User: The target is kinesin light chain from Pleosporales, possibly just one domain of it.

Target sequence: MALYSNGQYKAAEKLDVEVMKARKRVLGDEHPNTLFSMNNLASTYSSQGLWGKAKELQVQVMEARKRVLSDEHPYTLISMNNLAFTLQSQARHEEALALMVHSTQS

Starting nanobody, numbered sequentially along the chain: QVQLQESGGGLVQAGGSLRLSCAASGSIFSRDLMGWYRQAPGKEREFVATILWNGGPKYADSVKGRFTISRDNAKNTVYLQMNSLKPEDTAVYYCAVFRTSGGYGLIEEEYWGQGTQVTVSS

Folding the sequences together gives this model.
Amino acid sequence: MALYSNGQYKAAEKLDVEVMKARKRVLGDEHPNTLFSMNNLASTYSSQGLWGKAKELQVQVMEARKRVLSDEHPYTLISMNNLAFTLQSQARHEEALALMVHSTQS
Amino acid sequence: QVQLQESGGGLVQAGGSLRLSCAASGSIFSRDLMGWYRQAPGKEREFVATILWNGGPKYADSVKGRFTISRDNAKNTVYLQMNSLKPEDTAVYYCAVFRTSGGYGLIEEEYWGQGTQVTVSS
């Protein structure tokens, strides 16, 4: 579920957290549907620019897939690719903040 | 929708080289993960190489040092340079594109080419 207005992001996050917690409790941390819920939540965080929170979930999904499937499984590789994108987005955001701080300090 | 067309396969003697190309058309993005898999007769499809959206490659142990994957995002094409070929490399080679919708893990999609035959004779 993707809700992209300001209020829709908060509603989507709340629902995604509830679904993820329920699936972790019922199915376990490494079940495919639990991992899918974690990916959805990470996407919601990315849409809000919350790259650190997105990264946290994406690392967990990638590591679970490595354990359950293999390092070379398509879903594991997709997780690696998504994490790479999040890390670069985080670096670009931190770079932009640093430039804003420098320009206001001079 | 993504359409994938492999080329460059053929018959080659052991020790030889081939270069596979895979042109992607349709809705293709620079963020897409691209790769190569292969399937020998009577065996399951196995990973060969992948290249991340930012150019980072990953290889199966059996091909490290002999194969090189690369991508040209301007041409929407992924390449596999295969050197020092062995009879064990004989297989149908499949190009693959893996995509997450919007790039954030909402939908995980797989697109596969029709495959190109590589035959390595001793």

Expert: All structures and binding effects discussed here are computed predictions, not measurements.

User: The first trial changes the nanobody's phenylalanine 98 to tryptophan and tyrosine 104 to phenylalanine, both in CDR3. Phe98 rests on target Pro74 and Ile78, while Tyr104 grazes Ser43. Do these mutations cost us any binding?

Expert: Yes, binding is predicted to drop, so the starting design remains the baseline. The variant has no reliable placement on the target. Tryptophan may be too bulky at 98, but the two effects cannot be separated.

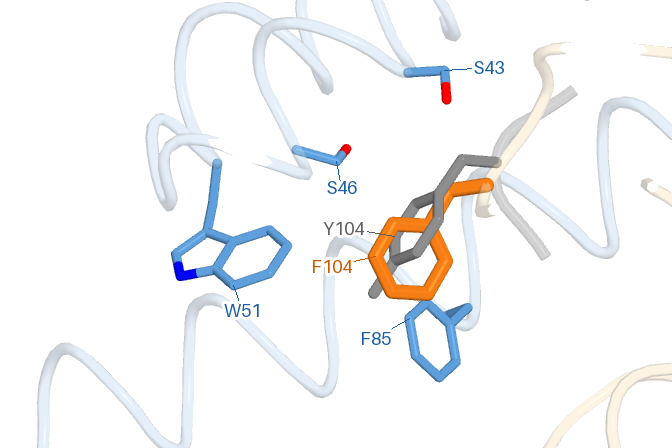
Tyrosine 104 to phenylalanine near target Ser43, Ser46, Trp51 and Phe85, with the old side chain gray, the new one orange and target residues blue. Here and below, any dashes link polar atoms that lie close in one sampled model; some don't hold up in repeat predictions, and the text doesn't count them.

User: In CDR1, Arg31 lies against target Phe85 and hydrogen-bonds through its backbone to Asn81, which the binder's Asp32 brushes. Do arginine 31 to tryptophan and aspartate 32 to methionine weaken the interaction?

Expert: Yes, the predicted interaction weakens, and the binding arrangement is uncertain. Replacing two charged residues with hydrophobic ones may suit the target's polar Asn81 poorly.

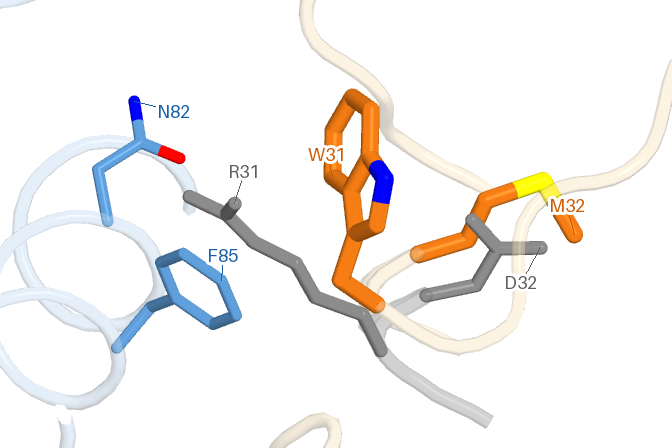
Arginine 31 to tryptophan and aspartate 32 to methionine near target Asn82 and Phe85.

User: Take tryptophan 53 to phenylalanine, phenylalanine 98 to tyrosine and glycine 105 to threonine. Trp53, in CDR2, meets target Asn81, Phe85 and Gln88, with a backbone bond to Asn81. Phe98 covers Pro74 and Ile78, and Gly105 skims Asn40. Is this a gain-of-binding variant?

Expert: No, predicted binding is about neutral, and the baseline stands. Phe53 keeps the backbone bond and lies against target Ala84, Phe85 and Gln88. Tyr98 and Thr105 touch what their predecessors did, and the binder's Tyr104 reaches target Ala12. The aromatic swaps probably preserve much the same fit.

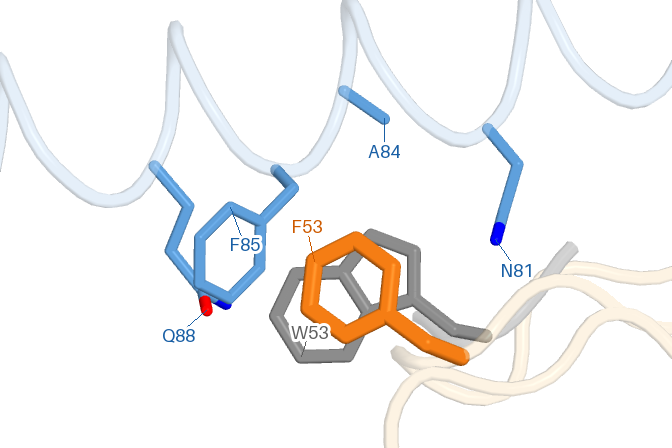
Tryptophan 53 to phenylalanine beside target Asn81, Ala84, Phe85 and Gln88.

User: Next come tryptophan 53 to tyrosine, at that same patch, and glutamate 108 to lysine. Glu108 forms a salt bridge with target Arg65, hydrogen-bonds to Asn39 and touches Ile78. Gain, loss or no change?

Expert: A predicted gain, and both mutations enter the baseline. Tyr53 keeps the backbone bond and contacts target Ala84, Phe85 and Gln88, while Lys108 has no lasting partner.

The nanobody also shifts. Its Thr100 meets target Ile78, Leu106 meets Phe36, and Tyr104 gains a backbone bond to Asn39. Its Tyr37 loses a hydrogen bond to target Glu72, and its Thr50 and Lys58 leave Leu77. Giving up the salt bridge may let CDR3 settle better, though neither mutation is tested alone.

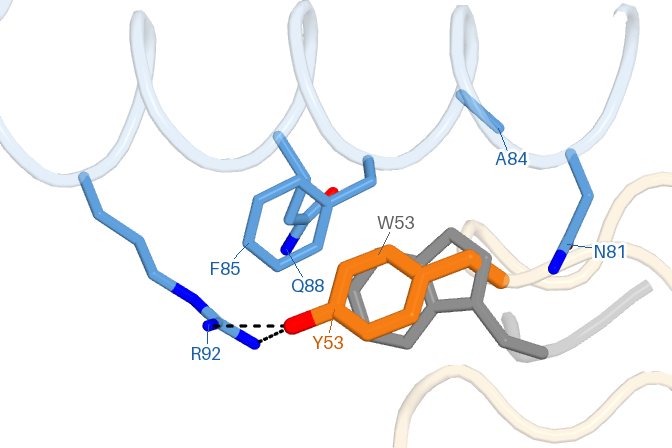
Tryptophan 53 to tyrosine beside target Asn81, Ala84, Phe85, Gln88 and Arg92.

User: Arg31 now hydrogen-bonds to target Asn82 as well as Asn81 and still touches Phe85, as does Tyr53. Is there a binding cost to arginine 31 to glutamine with tyrosine 53 to isoleucine?

Expert: Yes, a large predicted one, and no dependable complex emerges. Shortening one side chain and removing the other's ring may leave target Phe85 poorly covered.

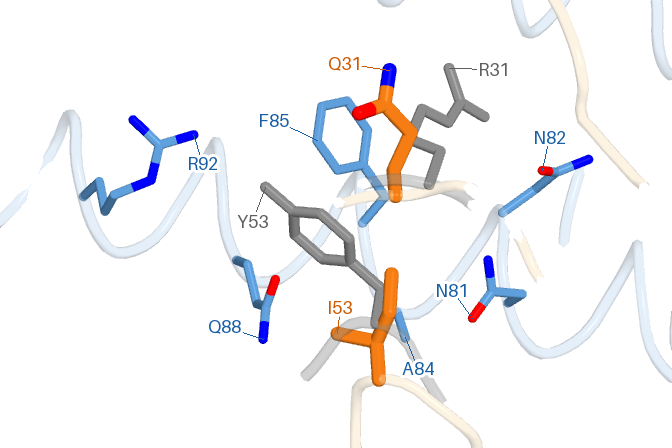
Tyrosine 53 to isoleucine and arginine 31 to glutamine near target Asn81, Asn82, Ala84, Phe85 and Gln88.

User: Thr100 sits on target Ile78, and Gly105 lightly touches Asn39, Tyr75, Ile78 and Asn82. Do threonine 100 to isoleucine and glycine 105 to leucine weaken the interaction?

Expert: Yes, it is predicted to weaken sharply, with no trustworthy placement. Threonine was tolerated at 105 before the nanobody shifted, but there may now be little room for leucine. Ile100 could also contribute.

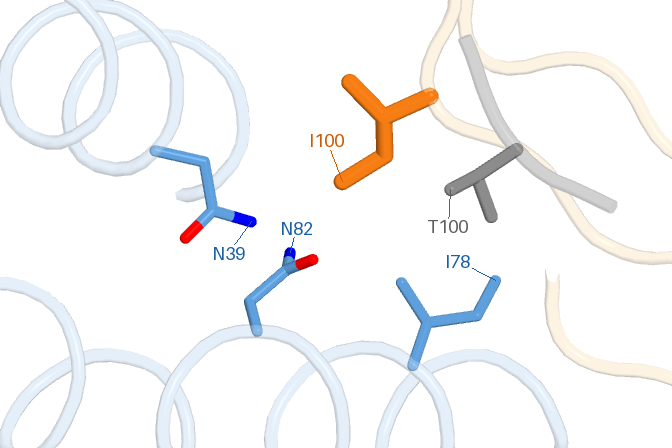
Threonine 100 to isoleucine near target Asn39, Ile78 and Asn82.

User: Leu33 nestles against target Leu77, Ile78 and Asn81, and Gly105 has those same light contacts. Should leucine 33 to isoleucine with glycine 105 to tryptophan count as a gain of binding?

Expert: No, predicted binding falls steeply, and the geometry is again unresolved. Crowding at 105 would fit this trial and the previous one, although isoleucine's branch close to the backbone might also disturb position 33.

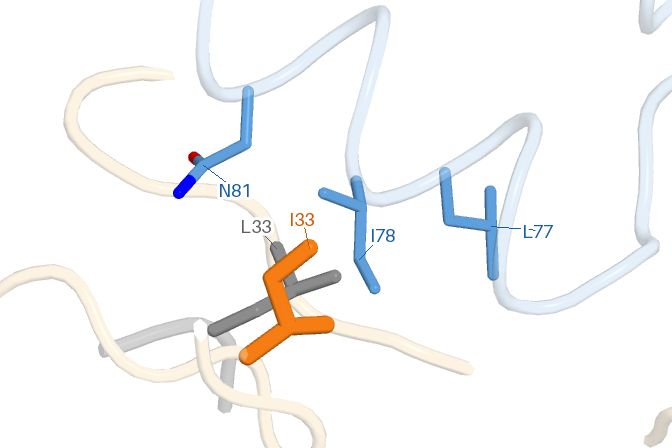
Leucine 33 to isoleucine beside target Leu77, Ile78 and Asn81.

User: Tyr53 contacts target Ala84, Phe85 and Gln88, and Ile107 contacts Tyr75 and Ile78. Gain, loss or no change from tyrosine 53 to isoleucine plus isoleucine 107 to leucine?

Expert: A predicted loss. Ile53 keeps the backbone bond and touches target Asn81 and Phe85, but misses Ala84 and Gln88. Leu107 retains only Ile78. A ring at 53 probably spans this helix better, though both sites give up contact.

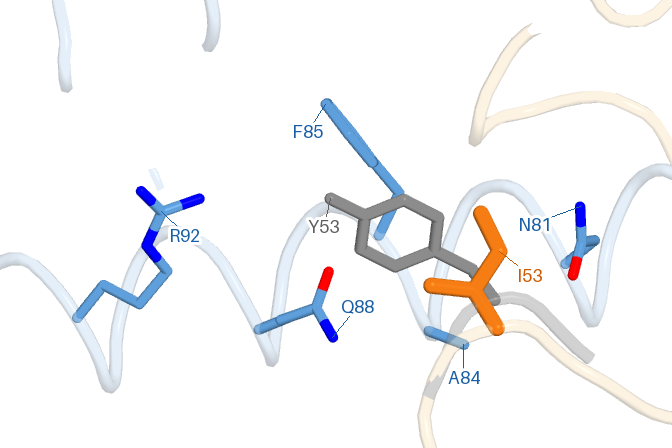
Tyrosine 53 to isoleucine beside target Asn81, Ala84, Phe85, Gln88 and Arg92.

User: Beside Tyr53 and its patch, the binder's Asn54 touches target Ala84, and Lys58 touches Met80. Do tyrosine 53 to tryptophan, asparagine 54 to valine and lysine 58 to tyrosine cost us binding?

Expert: Yes, binding is expected to fall. Trp53 keeps the backbone bond but lies only against target Phe85. Val54 touches Ala84 and Gln88, and Tyr58 spans Leu77 and Met80. The binder's Thr50 also regains target Leu77, and Ile107 forms a backbone bond to Tyr75. A poorer fit at 53 and 54 may outweigh these additions.

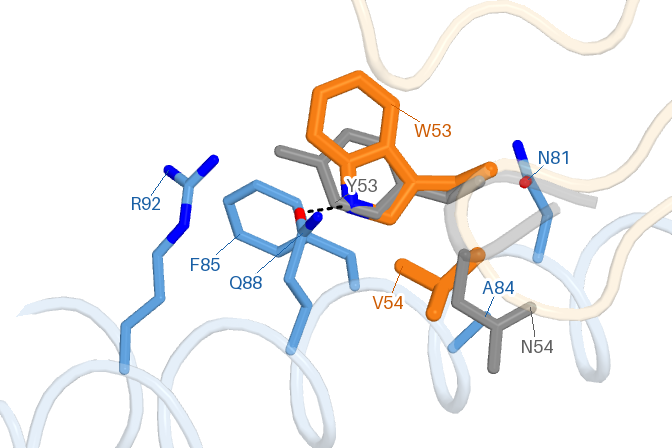
Tyrosine 53 to tryptophan and asparagine 54 to valine near target Asn81, Ala84, Phe85 and Gln88.

User: Consider lysine 58 to tyrosine, phenylalanine 98 to leucine and tyrosine 104 to phenylalanine. Lys58 touches target Met80, Phe98 touches Pro74, and Tyr104 meets Asn40 and Ser43 with a backbone bond to Asn39. Does the interaction weaken?

Expert: No, it is predicted to tighten, and all three mutations join the baseline. Tyr58 covers target Leu77 and Met80, Leu98 just brushes Pro74 and Ile78, and Phe104 keeps the tyrosine's contacts. The binder's Ile107 also reaches target Pro74. A ring plausibly suits the hydrophobic Leu77 and Met80 better than lysine does, but Tyr58 also appeared in the previous trial and cannot take sole credit.

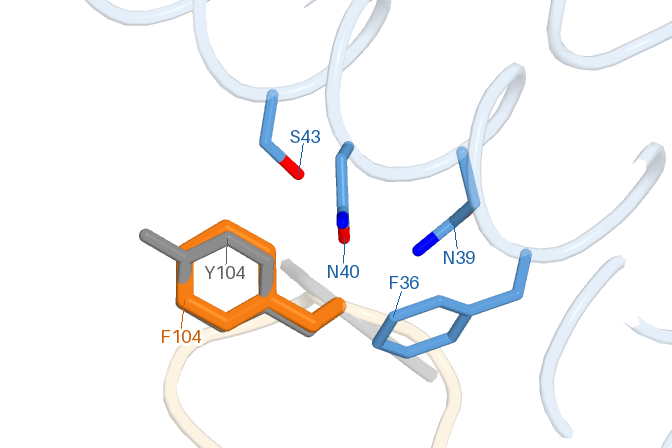
Tyrosine 104 to phenylalanine near target Phe36, Asn39, Asn40 and Ser43.

User: Tyr53 and Asn54 now both touch target Ala84 and Gln88, and Phe104 sits by Asn39, Asn40 and Ser43. Do tyrosine 53 to tryptophan, asparagine 54 to glycine and phenylalanine 104 to tyrosine make a gain-of-binding variant?

Expert: No, it loses predicted binding. Trp53 keeps the existing contacts and adds a hydrogen bond to target Gln88. However, Gly54 leaves Ala84 and only skims Gln88, and Tyr104 lacks the backbone bond to Asn39. Those losses may outweigh the new bond.

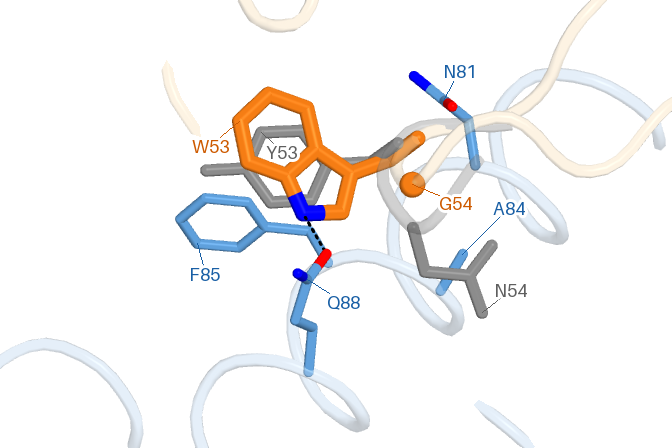
Tyrosine 53 to tryptophan and asparagine 54 to glycine near target Asn81, Ala84, Phe85 and Gln88.

User: Arg31 bonds to target Asn81 and Asn82 and leans on Phe85, while Thr100 touches Ile78. Gain, loss or no change from arginine 31 to tyrosine and threonine 100 to serine?

Expert: A large predicted loss. Tyr31 retains only the backbone bond to target Asn81. Ser100 still touches Ile78, and the binder's Leu106 picks up target Tyr75. The visible losses are at 31, suggesting that arginine's flexible stem and polar tip matter.

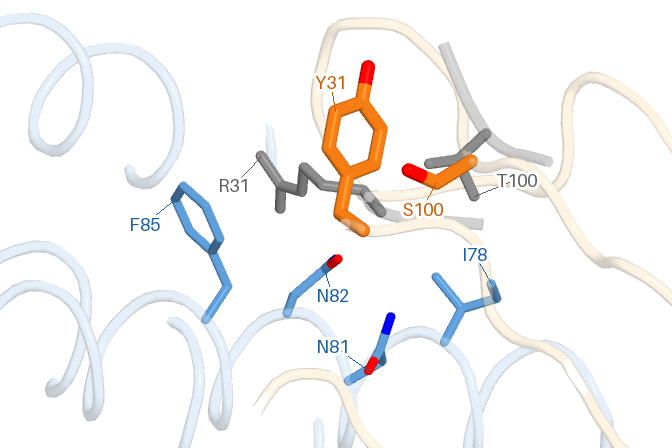
Arginine 31 to tyrosine and threonine 100 to serine near target Ile78, Asn81, Asn82 and Phe85.

User: Gly56 has no regular contact with the target. Ile107 touches target Pro74, Tyr75 and Ile78, with a backbone bond to Tyr75. Do glycine 56 to asparagine and isoleucine 107 to leucine cost us anything?

Expert: No, they gain predicted binding, and both carry into the baseline. Asn56 also stays clear of the target, and Leu107 keeps Tyr75 and Ile78 while losing Pro74 and the backbone bond. These contacts do not explain the gain. Leu107 accompanied a predicted loss earlier, so context may matter.

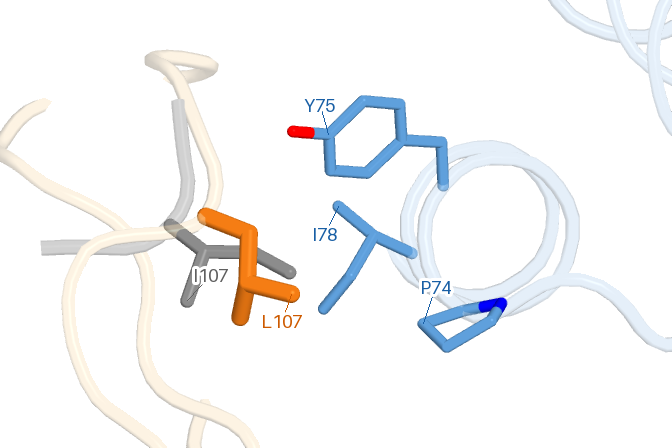
Isoleucine 107 to leucine beside target Pro74, Tyr75 and Ile78.

User: In this baseline, Phe104 lies among target Asn39, Ala42, Ser43, Ser46, Gln58, Asn82 and Phe85, with its backbone bond to Asn39. Asn54 touches Ala84 and Gln88. Do asparagine 54 to tyrosine and phenylalanine 104 to leucine weaken the interaction?

Expert: Yes, greatly, by prediction. Leu104 touches only target Asn40, and Tyr54 trades Ala84 for Phe85. The binder's Leu52 loses target Met80, and Tyr53 loses Ala84 and its bond to Asn81. Leucine probably cannot fill the ring's pocket, while Tyr54 may dislodge CDR2.

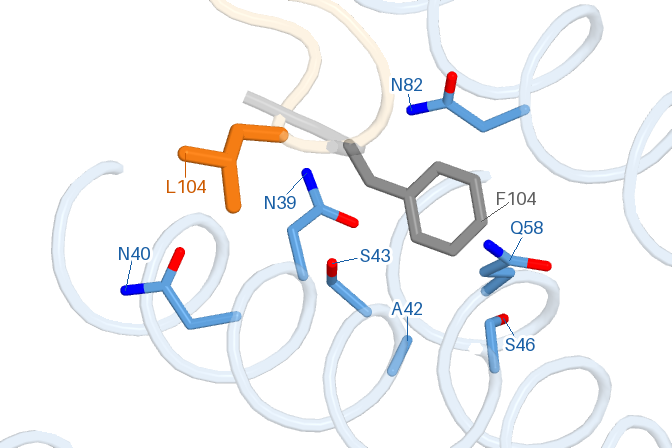
Phenylalanine 104 to leucine near target Asn39, Asn40, Ala42, Ser43, Ser46, Gln58 and Asn82.

User: Arg31 and Tyr53 both touch target Phe85 and make backbone bonds to Asn81. Is arginine 31 to phenylalanine with tyrosine 53 to leucine a gain-of-binding variant?

Expert: No, predicted binding drops heavily, and the complex cannot be placed with confidence. This fits a preference for arginine at 31 and a ring at 53, without showing which matters more.

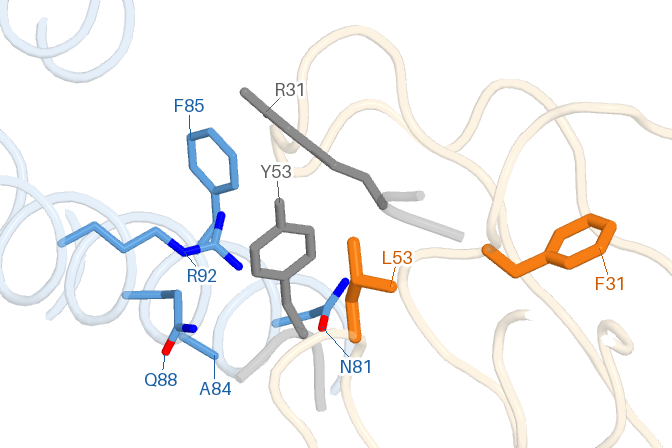
Tyrosine 53 to leucine and arginine 31 to phenylalanine, overlaid on the baseline's pose near target Asn81, Ala84, Phe85 and Gln88.

User: Leu33 contacts target Leu77, Ile78 and Asn81, and Phe104 occupies its pocket by Ala42 and Ser43. Gain, loss or no change from leucine 33 to valine with phenylalanine 104 to leucine?

Expert: A predicted loss. The shorter Val33 misses target Leu77, and Leu104 moves to Phe36 and Asn40 while keeping the Asn39 bond. The binder's Arg31 and the backbones of Gly102 and Gly103 gain hydrogen bonds to target Asn82, which apparently cannot make up for the vacated pocket and lost contact.

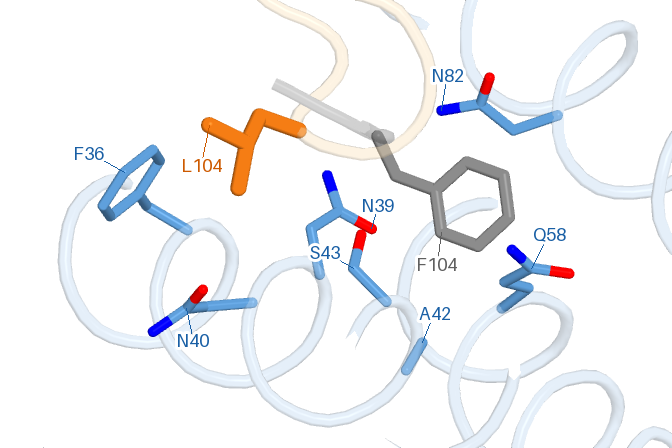
Phenylalanine 104 to leucine near target Phe36, Asn39, Asn40, Ala42, Ser43, Gln58 and Asn82.

User: With Tyr53 and Asn54 against target Ala84 and Gln88, and Phe104 in its pocket, do tyrosine 53 to tryptophan, asparagine 54 to threonine and phenylalanine 104 to tyrosine cost us binding?

Expert: Yes, the computed loss is large. Trp53 preserves the contacts, but Thr54 loses target Gln88, the binder's Leu52 loses target Met80, and Tyr104 merely grazes Asn39. The pocket may have no room for an added hydroxyl.

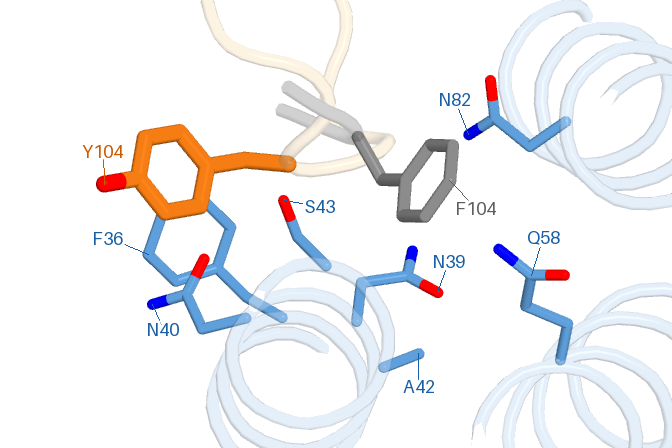
Phenylalanine 104 to tyrosine near target Phe36, Asn39, Asn40, Ala42, Ser43, Gln58 and Asn82.

User: Leu52 fits against target Met80, Asn81 and Ala84, and Arg31 meets Asn81 and Phe85. Do arginine 31 to tyrosine and leucine 52 to isoleucine weaken the interaction?

Expert: Yes, the modelled interaction is much weaker. Tyr31 keeps arginine's contacts, but Ile52 only skims its partners. The binder's Asp61 gains a backbone bond to target Glu72, while Asn54 loses Gln88, Leu98 loses Pro74, and Phe104 loses its bond to Asn39. Altered branching at 52 may unseat the interface, though Tyr31 has accompanied a large predicted loss before.

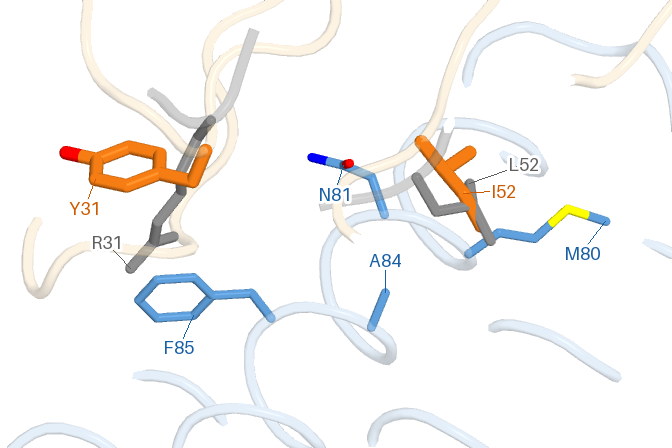
Leucine 52 to isoleucine and arginine 31 to tyrosine near target Met80, Asn81, Ala84 and Phe85.

User: Leu33 touches target Leu77, Ile78 and Asn81, Phe104 fills its pocket, and Leu106 touches Phe36. Do leucine 33 to valine, phenylalanine 104 to tryptophan and leucine 106 to isoleucine make a gain-of-binding variant?

Expert: No, it loses a great deal of predicted binding. Val33 again misses target Leu77. Trp104 keeps the Asn39 backbone bond and adds a hydrogen bond to Ser43, but no longer reaches Ala42 or Gln58. Ile106 adds target Tyr75, and the binder's Arg31 bonds to Asn82. The larger ring may sit less deeply, though the other mutations could share the cost.

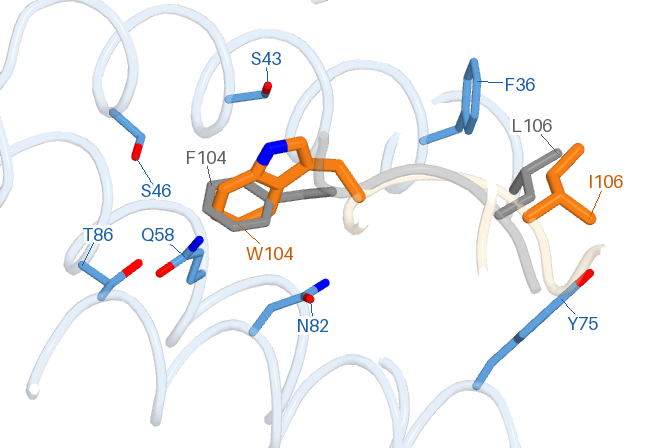
Phenylalanine 104 to tryptophan and leucine 106 to isoleucine near target Phe36, Ser43, Ser46, Gln58, Tyr75 and Asn82.

User: Which design is best overall, and what does this target want from a binder?

Expert: The best is the current baseline, carrying Tyr53, Asn56, Tyr58, Leu98, Phe104, Leu107 and Lys108. It is predicted to bind far better than the start, with a confidently modelled interface.

Its sequence is: QVQLQESGGGLVQAGGSLRLSCAASGSIFSRDLMGWYRQAPGKEREFVATILYNGNPYYADSVKGRFTISRDNAKNTVYLQMNSLKPEDTAVYYCAVLRTSGGFGLLKEEYWGQGTQVTVSS

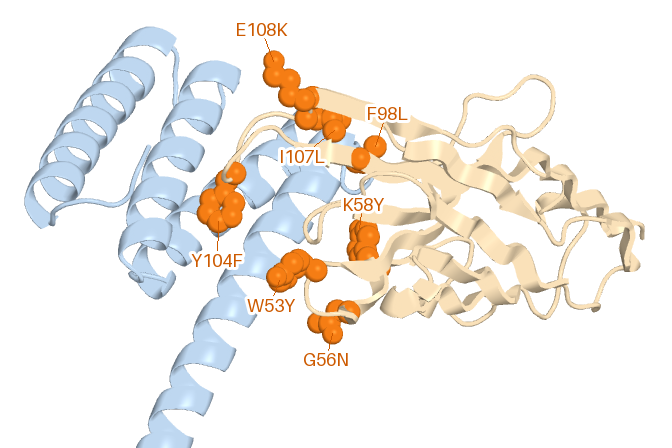
The whole final complex, with the target pale blue, the binder pale orange and side chains that differ from the start shown as orange spheres.

The predictions favor broad coverage of the target's helical surface from Pro74 to Gln88. Target Asn81 takes backbone bonds from the binder's Arg31 and Tyr53, and both side chains meet target Phe85. Arginine is favored at 31, a single aromatic ring at 53, and asparagine at 54 beside target Ala84 and Gln88. The binder's Leu33, Phe47, Leu52 and Tyr58 cover the hydrophobic patch around target Leu77 and Met80.

In CDR3, the predictions favor phenylalanine at 104, in the pocket by target Ala42, Ser43 and Gln58, with a backbone bond to Asn39. The binder's Leu98, Thr100, Leu106 and Leu107 supply modest-sized side chains against target Pro74, Ile78, Phe36 and Tyr75. The original salt bridge to target Arg65 appears dispensable.

They disfavor aromatics or glutamine at binder position 31, aliphatic residues at 53, branching near the backbone at 33 and 52, bulk at 105, and leucine, tyrosine or tryptophan at 104. Since every trial combines mutations, each preference is an inference, but extra hydrogen bonds repeatedly fail to offset a poorer predicted fit.